# Minibinder mutations against an immunity protein 63 domain

## Starting design

The starting design was a helical minibinder of 91 residues, modelled against an immunity protein 63 domain-containing protein from Alphaproteobacteria. All structures and binding outcomes here came from computation, and none was measured.

Target sequence: MNIPNEILTTYRRLSEKMNGQPSDFPLGTAPDNFGGRHLEVSEDGKMALVATDRGVETKRLETYSVDELMYWIFKSYANSKAFYRKNAQYDYVKSQEMALEEIGKVSVEWRERLRQEQSNDQS

Starting binder sequence: MSYKEKIKEVKELEENVEKFSKDELIEKIRDLIDDVDDELAFDAAQKIIKRMNAGGEEPNEEELEEIRNFLRFLEQAFEHMLEKEEEEEEQ

Computed backbone of the complex, before any changes:
Amino acid sequence: MNIPNEILTTYRRLSEKMNGQPSDFPLGTAPDNFGGRHLEVSEDGKMALVATDRGVETKRLETYSVDELMYWIFKSYANSKAFYRKNAQYDYVKSQEMALEEIGKVSVEWRERLRQEQSNDQS
Amino acid sequence: MSYKEKIKEVKELEENVEKFSKDELIEKIRDLIDDVDDELAFDAAQKIIKRMNAGGEEPNEEELEEIRNFLRFLEQAFEHMLEKEEEEEEQ
């Protein structure tokens, strides 16, 4: 499976906002059975962000929107950066705050969306 | 498993981390988070699991300390979720 050019190009443009320079798309298209995620793109254009562990699917998020896919990817990236950041490392509340800062570099709308998600339980 | 039970299990796991293989630790972490809706905790767990899978079969001292730190982070996350749950029940 080849990753559609729209996804690759969109990621590079948005990554420049977060990192100061464009970055290559970080996900493969085959399962990463060691706690990773991969991208699946169906013939009808449905995109799935899939987590697997030891041959078992543990999470699946599906959309037809490149924008929605990018939100999920950059949210995950922001969370990962926050988790390892020196002044928020291993601190849950500070990591939440740092993730908002990171995703806000890409989009003020995404920062507000993430803030709402962090405030809402699963009610 | 309730968040109270998860907190108790995380604390016990933290105290006994050296008694388990990497495979056992990964399974225990997966069991703790597979029904948790928090993306930050999920993403942090994925990073730790991926790191453990990249190394040898048994954790070294550096890896054990990192796993302990992650478990403390996870305890904080579960306590935060428990507090929010209790606030919503107290209307």

The binder faced the target with helices 2, 3 and 4. On helix 2, E27 and R30 formed salt bridges with target R54 and D53. Helix 3 ran from target K59, which paired with binder E39, past target S76, N79 and F83. The binder's helix 4 lay over a target loop and the adjoining Y92, whose ring also met D38 from a binder loop.

Each mutant was built on the template, meaning the best design up to that point, and compared with it. Mutations always refer to the binder.

## E66Y

The E66Y mutant was predicted to engage the target about as strongly as the template did. On helix 4, E66 had only grazed target Y84 and Y90, and the tyrosine merely brushed Y90. The position seemed too peripheral for a ring to find useful packing. The template was kept.

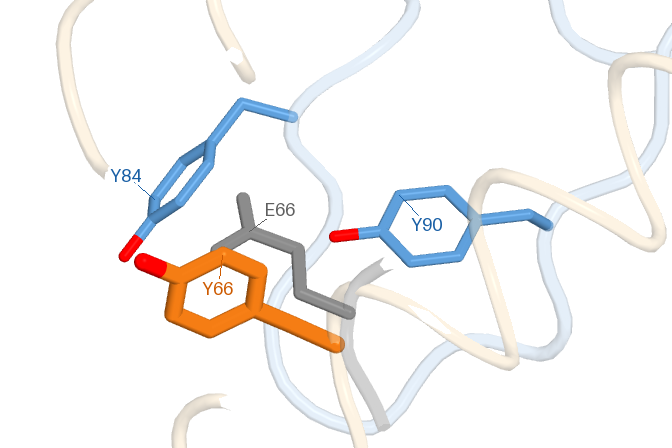
E66Y beside target Y84 and Y90, with the old side chain gray, the new one orange and target residues blue. Here and below, any dashes link polar atoms that lie close in one sampled model; some don't hold up in repeat predictions, and the text doesn't count them.

## R30E, F73I and Q76E

For predicted binding, R30E, F73I and Q76E together were strongly detrimental. R30E replaced the salt bridge to target D53 with a meeting of two acids. On helix 4, F73 had reached target F83, Y90, D91 and Y92, whereas isoleucine reached only F83. E76 lost the hydrogen bond to the target's Y90 backbone and brought another negative charge up to target D91. Repulsion and lost packing were both plausible causes, and the mutant was dropped.

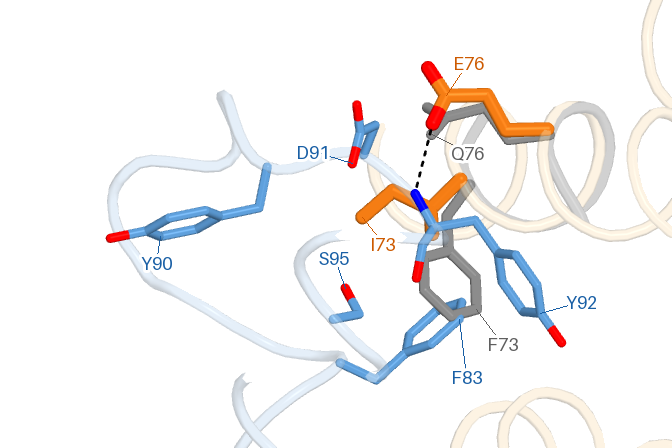
F73I and Q76E with target F83, Y90, D91 and Y92.

## Q46I, A77L and E88R

With Q46I, A77L and E88R in place, the binder was predicted to underperform the template. On helix 3, I46 lay against target G35 and G36 but could not make the glutamine's hydrogen bond to the G35 backbone. L77 touched target Y92, as alanine had. R88 removed an acid from near target D121 without finding a partner. This mutant alone could not show which change was costly, and it was set aside.

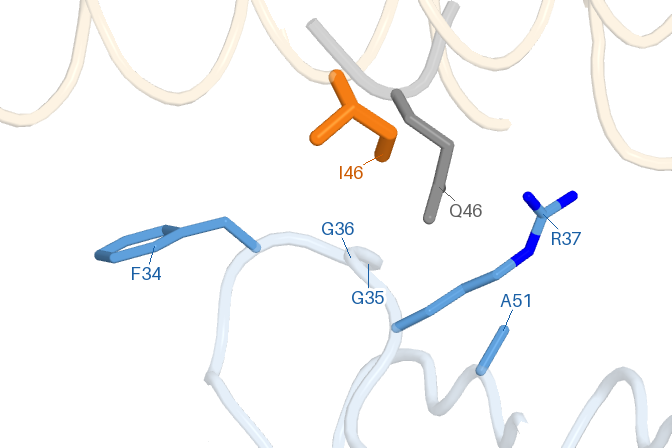
Q46I beside target F34, G35 and G36.

## A44D, F73H and E88H

The mutant carrying A44D, F73H and E88H showed a large loss in computed affinity. A44D pressed a carboxylate against target F83, probably a poor setting for a charge that prefers water. H73 kept the phenylalanine's aromatic neighbors but was more polar and no longer met target D91. H88 made no lasting contact. Binder D43 also lost its hydrogen bond to target S76. The template stood.

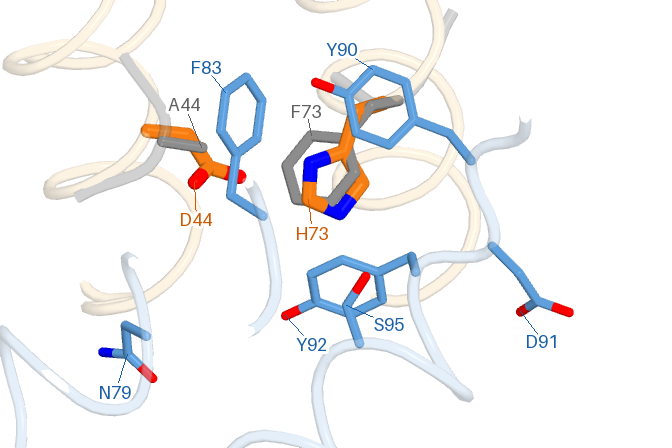
F73H and A44D with target N79, F83, Y90 and Y92.

## D38N, L40F and Q76R

The D38N, L40F and Q76R mutant was modelled to engage the target far less strongly than the template did. N38 still hydrogen-bonded to target Y92 but no longer rested against it. At the start of helix 3, L40 had nestled among target N79, Y92, S95 and Q96; the bulkier phenylalanine left Y92 for A82 and F83. R76 lost the glutamine's hydrogen bonds to the backbone of target Y90 and Y92. All these changes loosened contact with Y92, which may explain the result. None was kept.

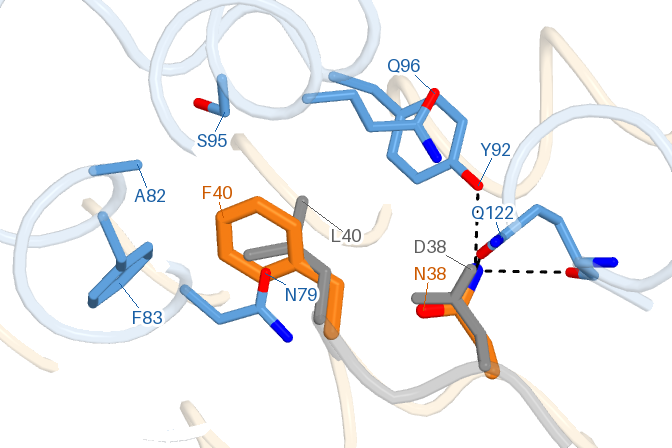
L40F and D38N with target N79, F83, Y92, S95 and Q96.

## D38F, I48V and K84Y

Combining D38F, I48V and K84Y was highly detrimental to predicted binding. F38 lay against target Y92 but had no way to hydrogen-bond to it. Shortening I48 on helix 3 left only a glancing contact with target F83. On helix 4, Y84 traded the lysine's hydrogen bond to the target's S119 backbone for contact with its terminal Q122 and S123. A probably mobile chain end may have been poor compensation, and the mutant was discarded.

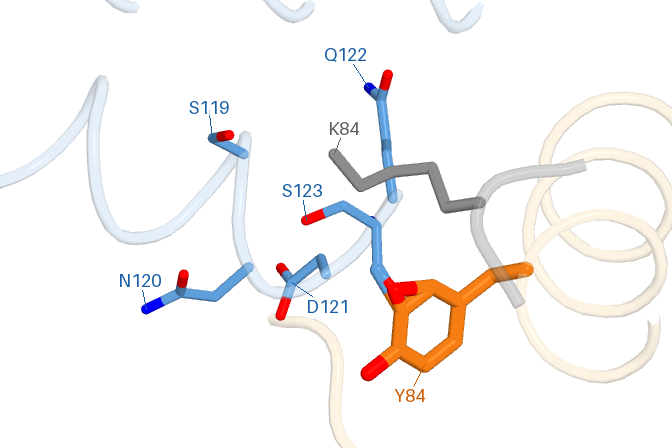
K84Y beside target S119, Q122 and S123.

## E88K

With E88K in place, the binder appeared to match the template in predicted binding. The mutation removed an acid near target D121, but the lysine formed no salt bridge and only skimmed target Q122. Charge at this exposed end of helix 4 seemed to matter little, and E88 stayed.

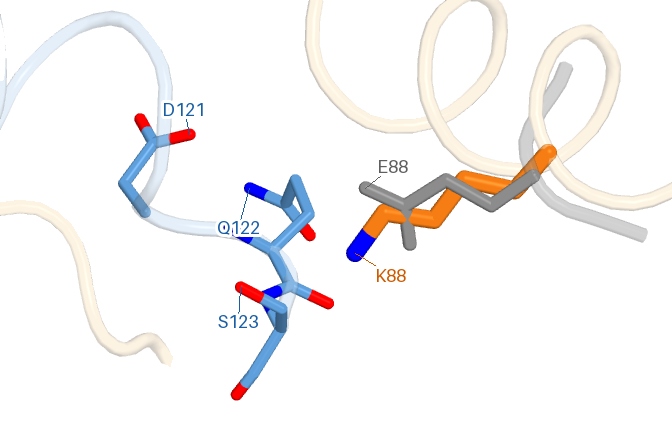
E88K near target D121, Q122 and S123.

## I26Q, D38F and Q46S

The combination of I26Q, D38F and Q46S gave a large loss in predicted affinity. On helix 2, Q26 gave up the isoleucine's contact with target R54. F38 again lacked the hydrogen bond to target Y92 and this time hardly reached the ring. S46 preserved the bond to the target's G35 backbone, though with less packing. D38F had now appeared in two poorly ranked mutants, which cast suspicion on it without isolating it. The template was unchanged.

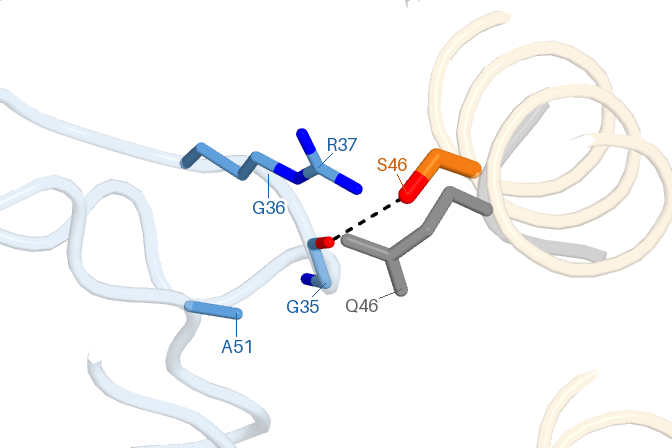
Q46S beside target G35, G36 and R37.

## A77L

The A77L mutant was computed to engage the target less strongly than the template did. Both side chains touched target Y92, so the extra bulk brought no new partner. Elsewhere, binder I26, F42 and K84 lost contacts with target R54, K59 and S119. Leucine may have been too large here and nudged the binder away, which could also account for the earlier loss alongside Q46I and E88R. Alanine was retained.

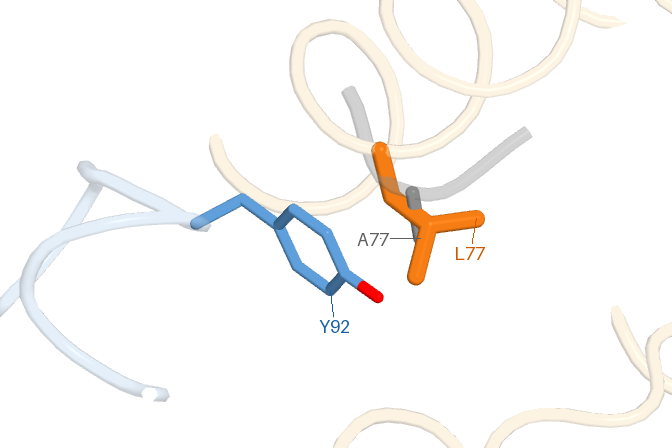
A77L against target Y92.

## E39D

For predicted binding to the target, E39D was beneficial. At the start of helix 3, glutamate had paired with target K59 alone. Aspartate kept that salt bridge, added one to target K75 and rested against that lysine, although it also came near the target's acidic E117. The shorter side chain apparently placed its charge where both lysines could share it. This mutant became the template.

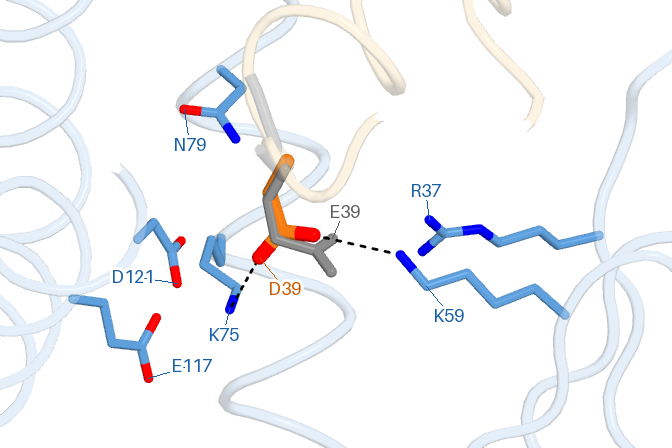
E39D among target K59, K75 and E117.

## A41I

With A41I in place, the binder was expected to bind about as well as the template. Alanine at this helix 3 position had made no consistent contact, while isoleucine reached target Y92. The added hydrophobic contact brought no evident gain, and it was not carried forward.

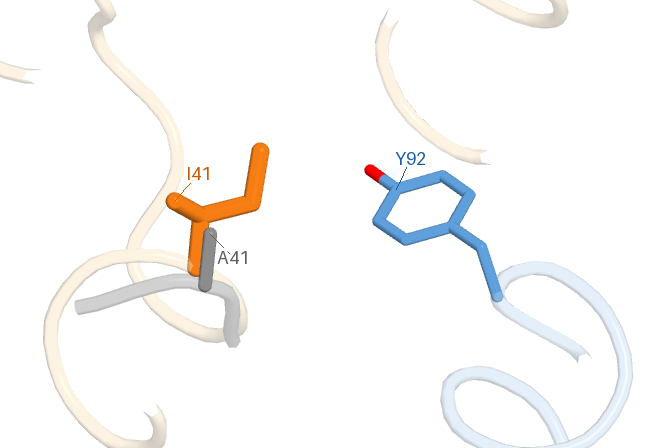
A41I beside target Y92.

## E27W, R30W and F70W

The E27W, R30W and F70W mutant showed a loss in modelled affinity. On helix 2, W27 spread over target D53, R54, V56 and T58, and W30 hydrogen-bonded to D53, but the salt bridges from both positions were gone. On helix 4, W70 met target F83 as phenylalanine had, while binder I48 lost touch with it. Broad ring contacts seemed a poor exchange for charge pairing, though F70W may have contributed. The template was kept.

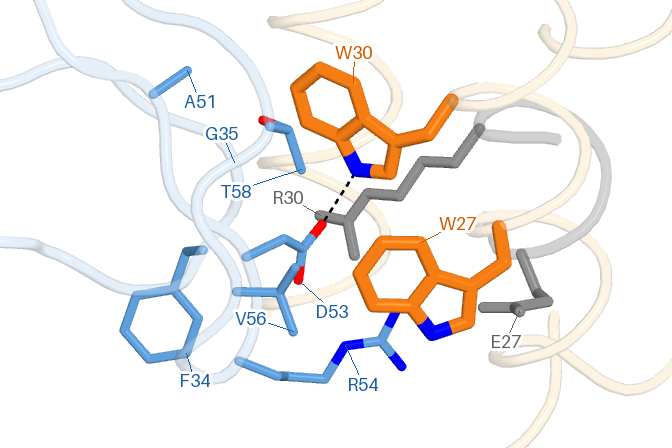
R30W and E27W over target D53, R54, V56 and T58.

## E27Q, D39E and F73A

The E27Q, D39E and F73A mutant was predicted to engage the target much less strongly than the template did. Q27 reduced the salt bridge with target R54 to a hydrogen bond. Returning to E39 undid the earlier gain and left a bridge to target K75 only. A73 no longer reached target D91 or Y92, and the binder shifted on the target. Weaker charge pairing and the missing ring probably added up, and the mutant was dropped.

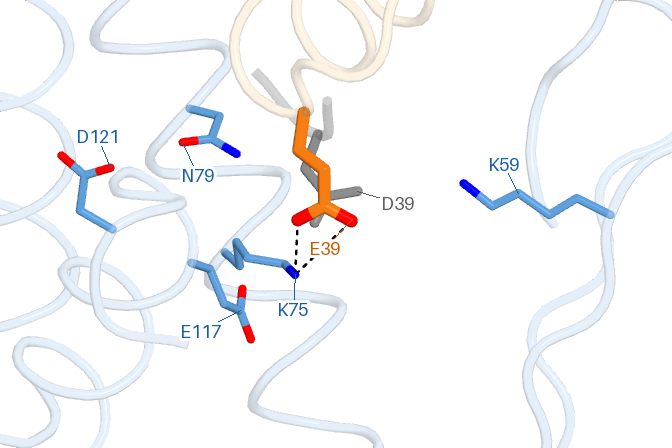
D39E among target K59, K75 and E117.

## E27D, K47V and N69G

Taken together, E27D, K47V and N69G were beneficial for computed binding. D27 preserved the salt bridge to target R54. On helix 3, V47 kept the lysine's contacts with target S80 and Y84 and added F83, plausibly because a compact hydrophobic group suited that aromatic surface. On helix 4, G69 gave up most of the contact with target Y90. Binder D31 also gained a bridge to target R54. No single mutation could be credited, and all three entered the template.

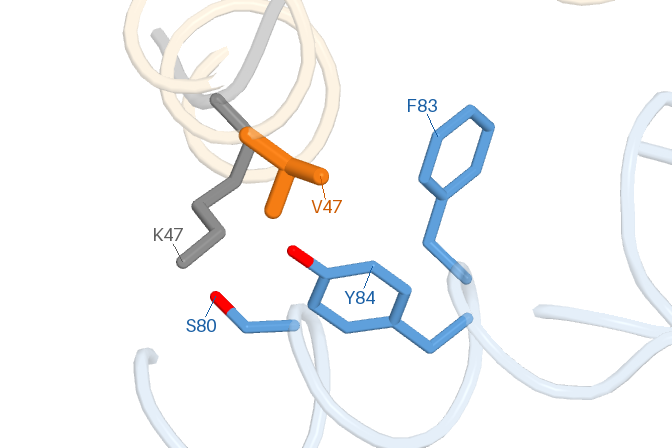
K47V against target S80, F83 and Y84.

## D34R, F42A and M81L

With D34R, F42A and M81L in place, the binder appeared to equal the template in modelled binding. On helix 2, R34 turned a repulsion with target D53 into a salt bridge but approached the positive target R54. A42 lost the phenylalanine's contact with target R37, and L81 lost the methionine's faint one with target Y92. The effects may have cancelled or each been small. The template stayed as it was.

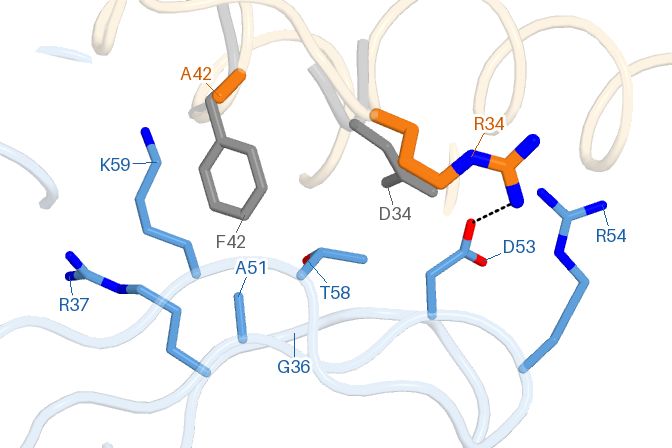
D34R and F42A with target R37, D53, R54 and K59.

## E66D, G69E and F73L

Mutating helix 4 with E66D, G69E and F73L produced a loss in predicted affinity. D66 fell out of contact, while E69 settled against target Y90. L73 kept only target Y92, losing F83, Y90 and D91. As with the other replacements of F73, the side chain covered less of this patch, a likely but unisolated cause. The mutant was not kept.

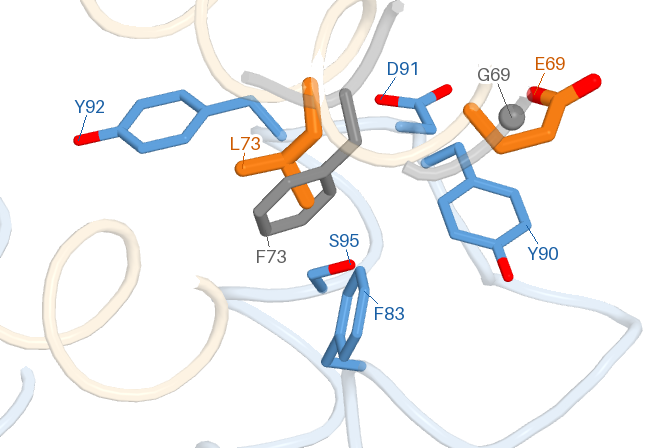
F73L and G69E with target F83, Y90, D91 and Y92.

## A44Q, K50A and M81K

The A44Q, K50A and M81K mutant was modelled to engage the target more strongly than the template did. Q44 stayed against target F83 and added a hydrogen bond to the target's N79 backbone, using a neutral side chain longer than the aspartate tried earlier. On helix 3, A50 lost most of the contact with target F34. K81 replaced a marginal contact with a salt bridge to target D121, and binder D23 gained one to target R54. The new polar pairings plausibly drove the gain, and all three mutations were carried forward.

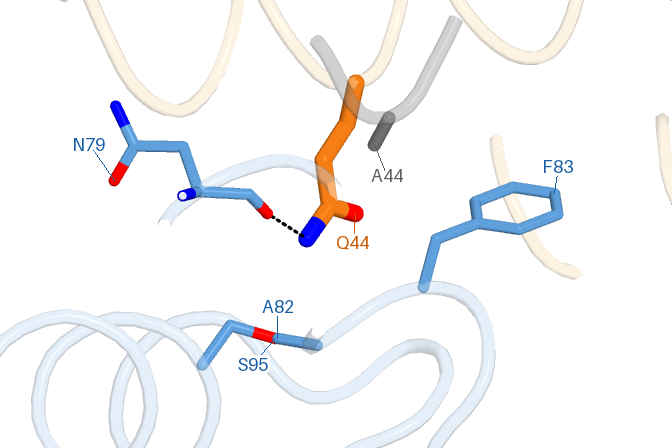
A44Q beside target N79, A82 and F83.

## D43E, R51G and A77L

For predicted binding, D43E with R51G and A77L was severely detrimental. On helix 3, the longer E43 kept the salt bridge to target R37 and the hydrogen bond to S76, but lost the bond to N79. G51 removed a contact with target F83, and glycine may also have weakened the helix. L77, already unfavorable alone, again met target Y92, while binder D38 lost its packing there. The template was retained.

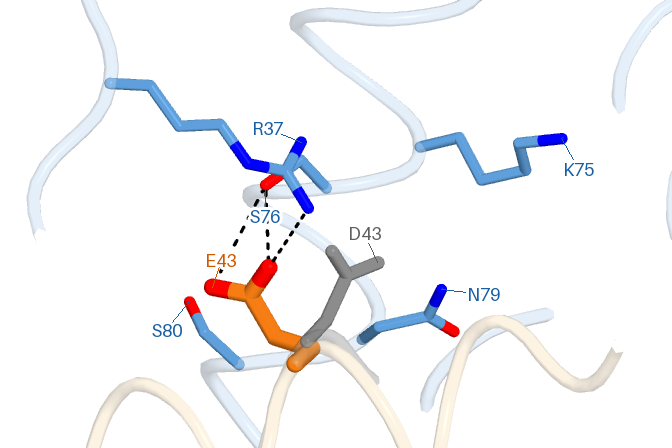
D43E among target R37, S76 and N79.

## Final design

The best design overall carried E27D, E39D, A44Q, K47V, K50A, N69G and M81K. It was predicted to bind far better than the starting design, with a confidently modelled interface.

Final binder sequence: MSYKEKIKEVKELEENVEKFSKDELIDKIRDLIDDVDDDLAFDQAQVIIARMNAGGEEPNEEELEEIRGFLRFLEQAFEHKLEKEEEEEEQ

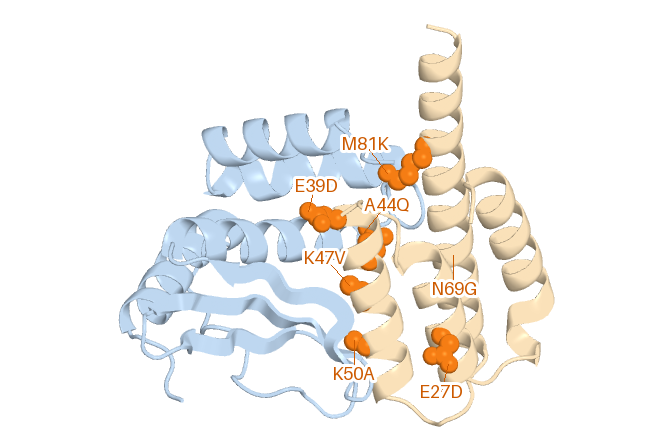
The final complex, with the target pale blue, the binder pale orange and side chains that differ from the start as orange spheres.

## What this target wants

The predictions favored close-fitting cover of target F83, Y90 and Y92. In the binder this meant L40, V47 and I48, a phenylalanine at 73 and a small residue at 77. Around that core they favored side chains that hydrogen-bond: D38 to target Y92, D43 to S76 and N79, Q44 to the N79 backbone, Q76 to the Y90 and Y92 backbone, and K84 to the S119 backbone.

They also favored matched charges: aspartate at binder 39 between target K59 and K75, acids at 23 and 27 for target R54, arginine at 30 for target D53, and lysine at 81 for target D121.

The clearest thing to avoid was leucine at binder 77. Mutants that replaced binder D38, F73 or Q76, placed acids against target D53, D91 or F83, or traded helix 2 salt bridges for tryptophans also fared worse in the predictions, though always with other mutations present. The single changes tried at binder 41, 66 and 88 made little predicted difference.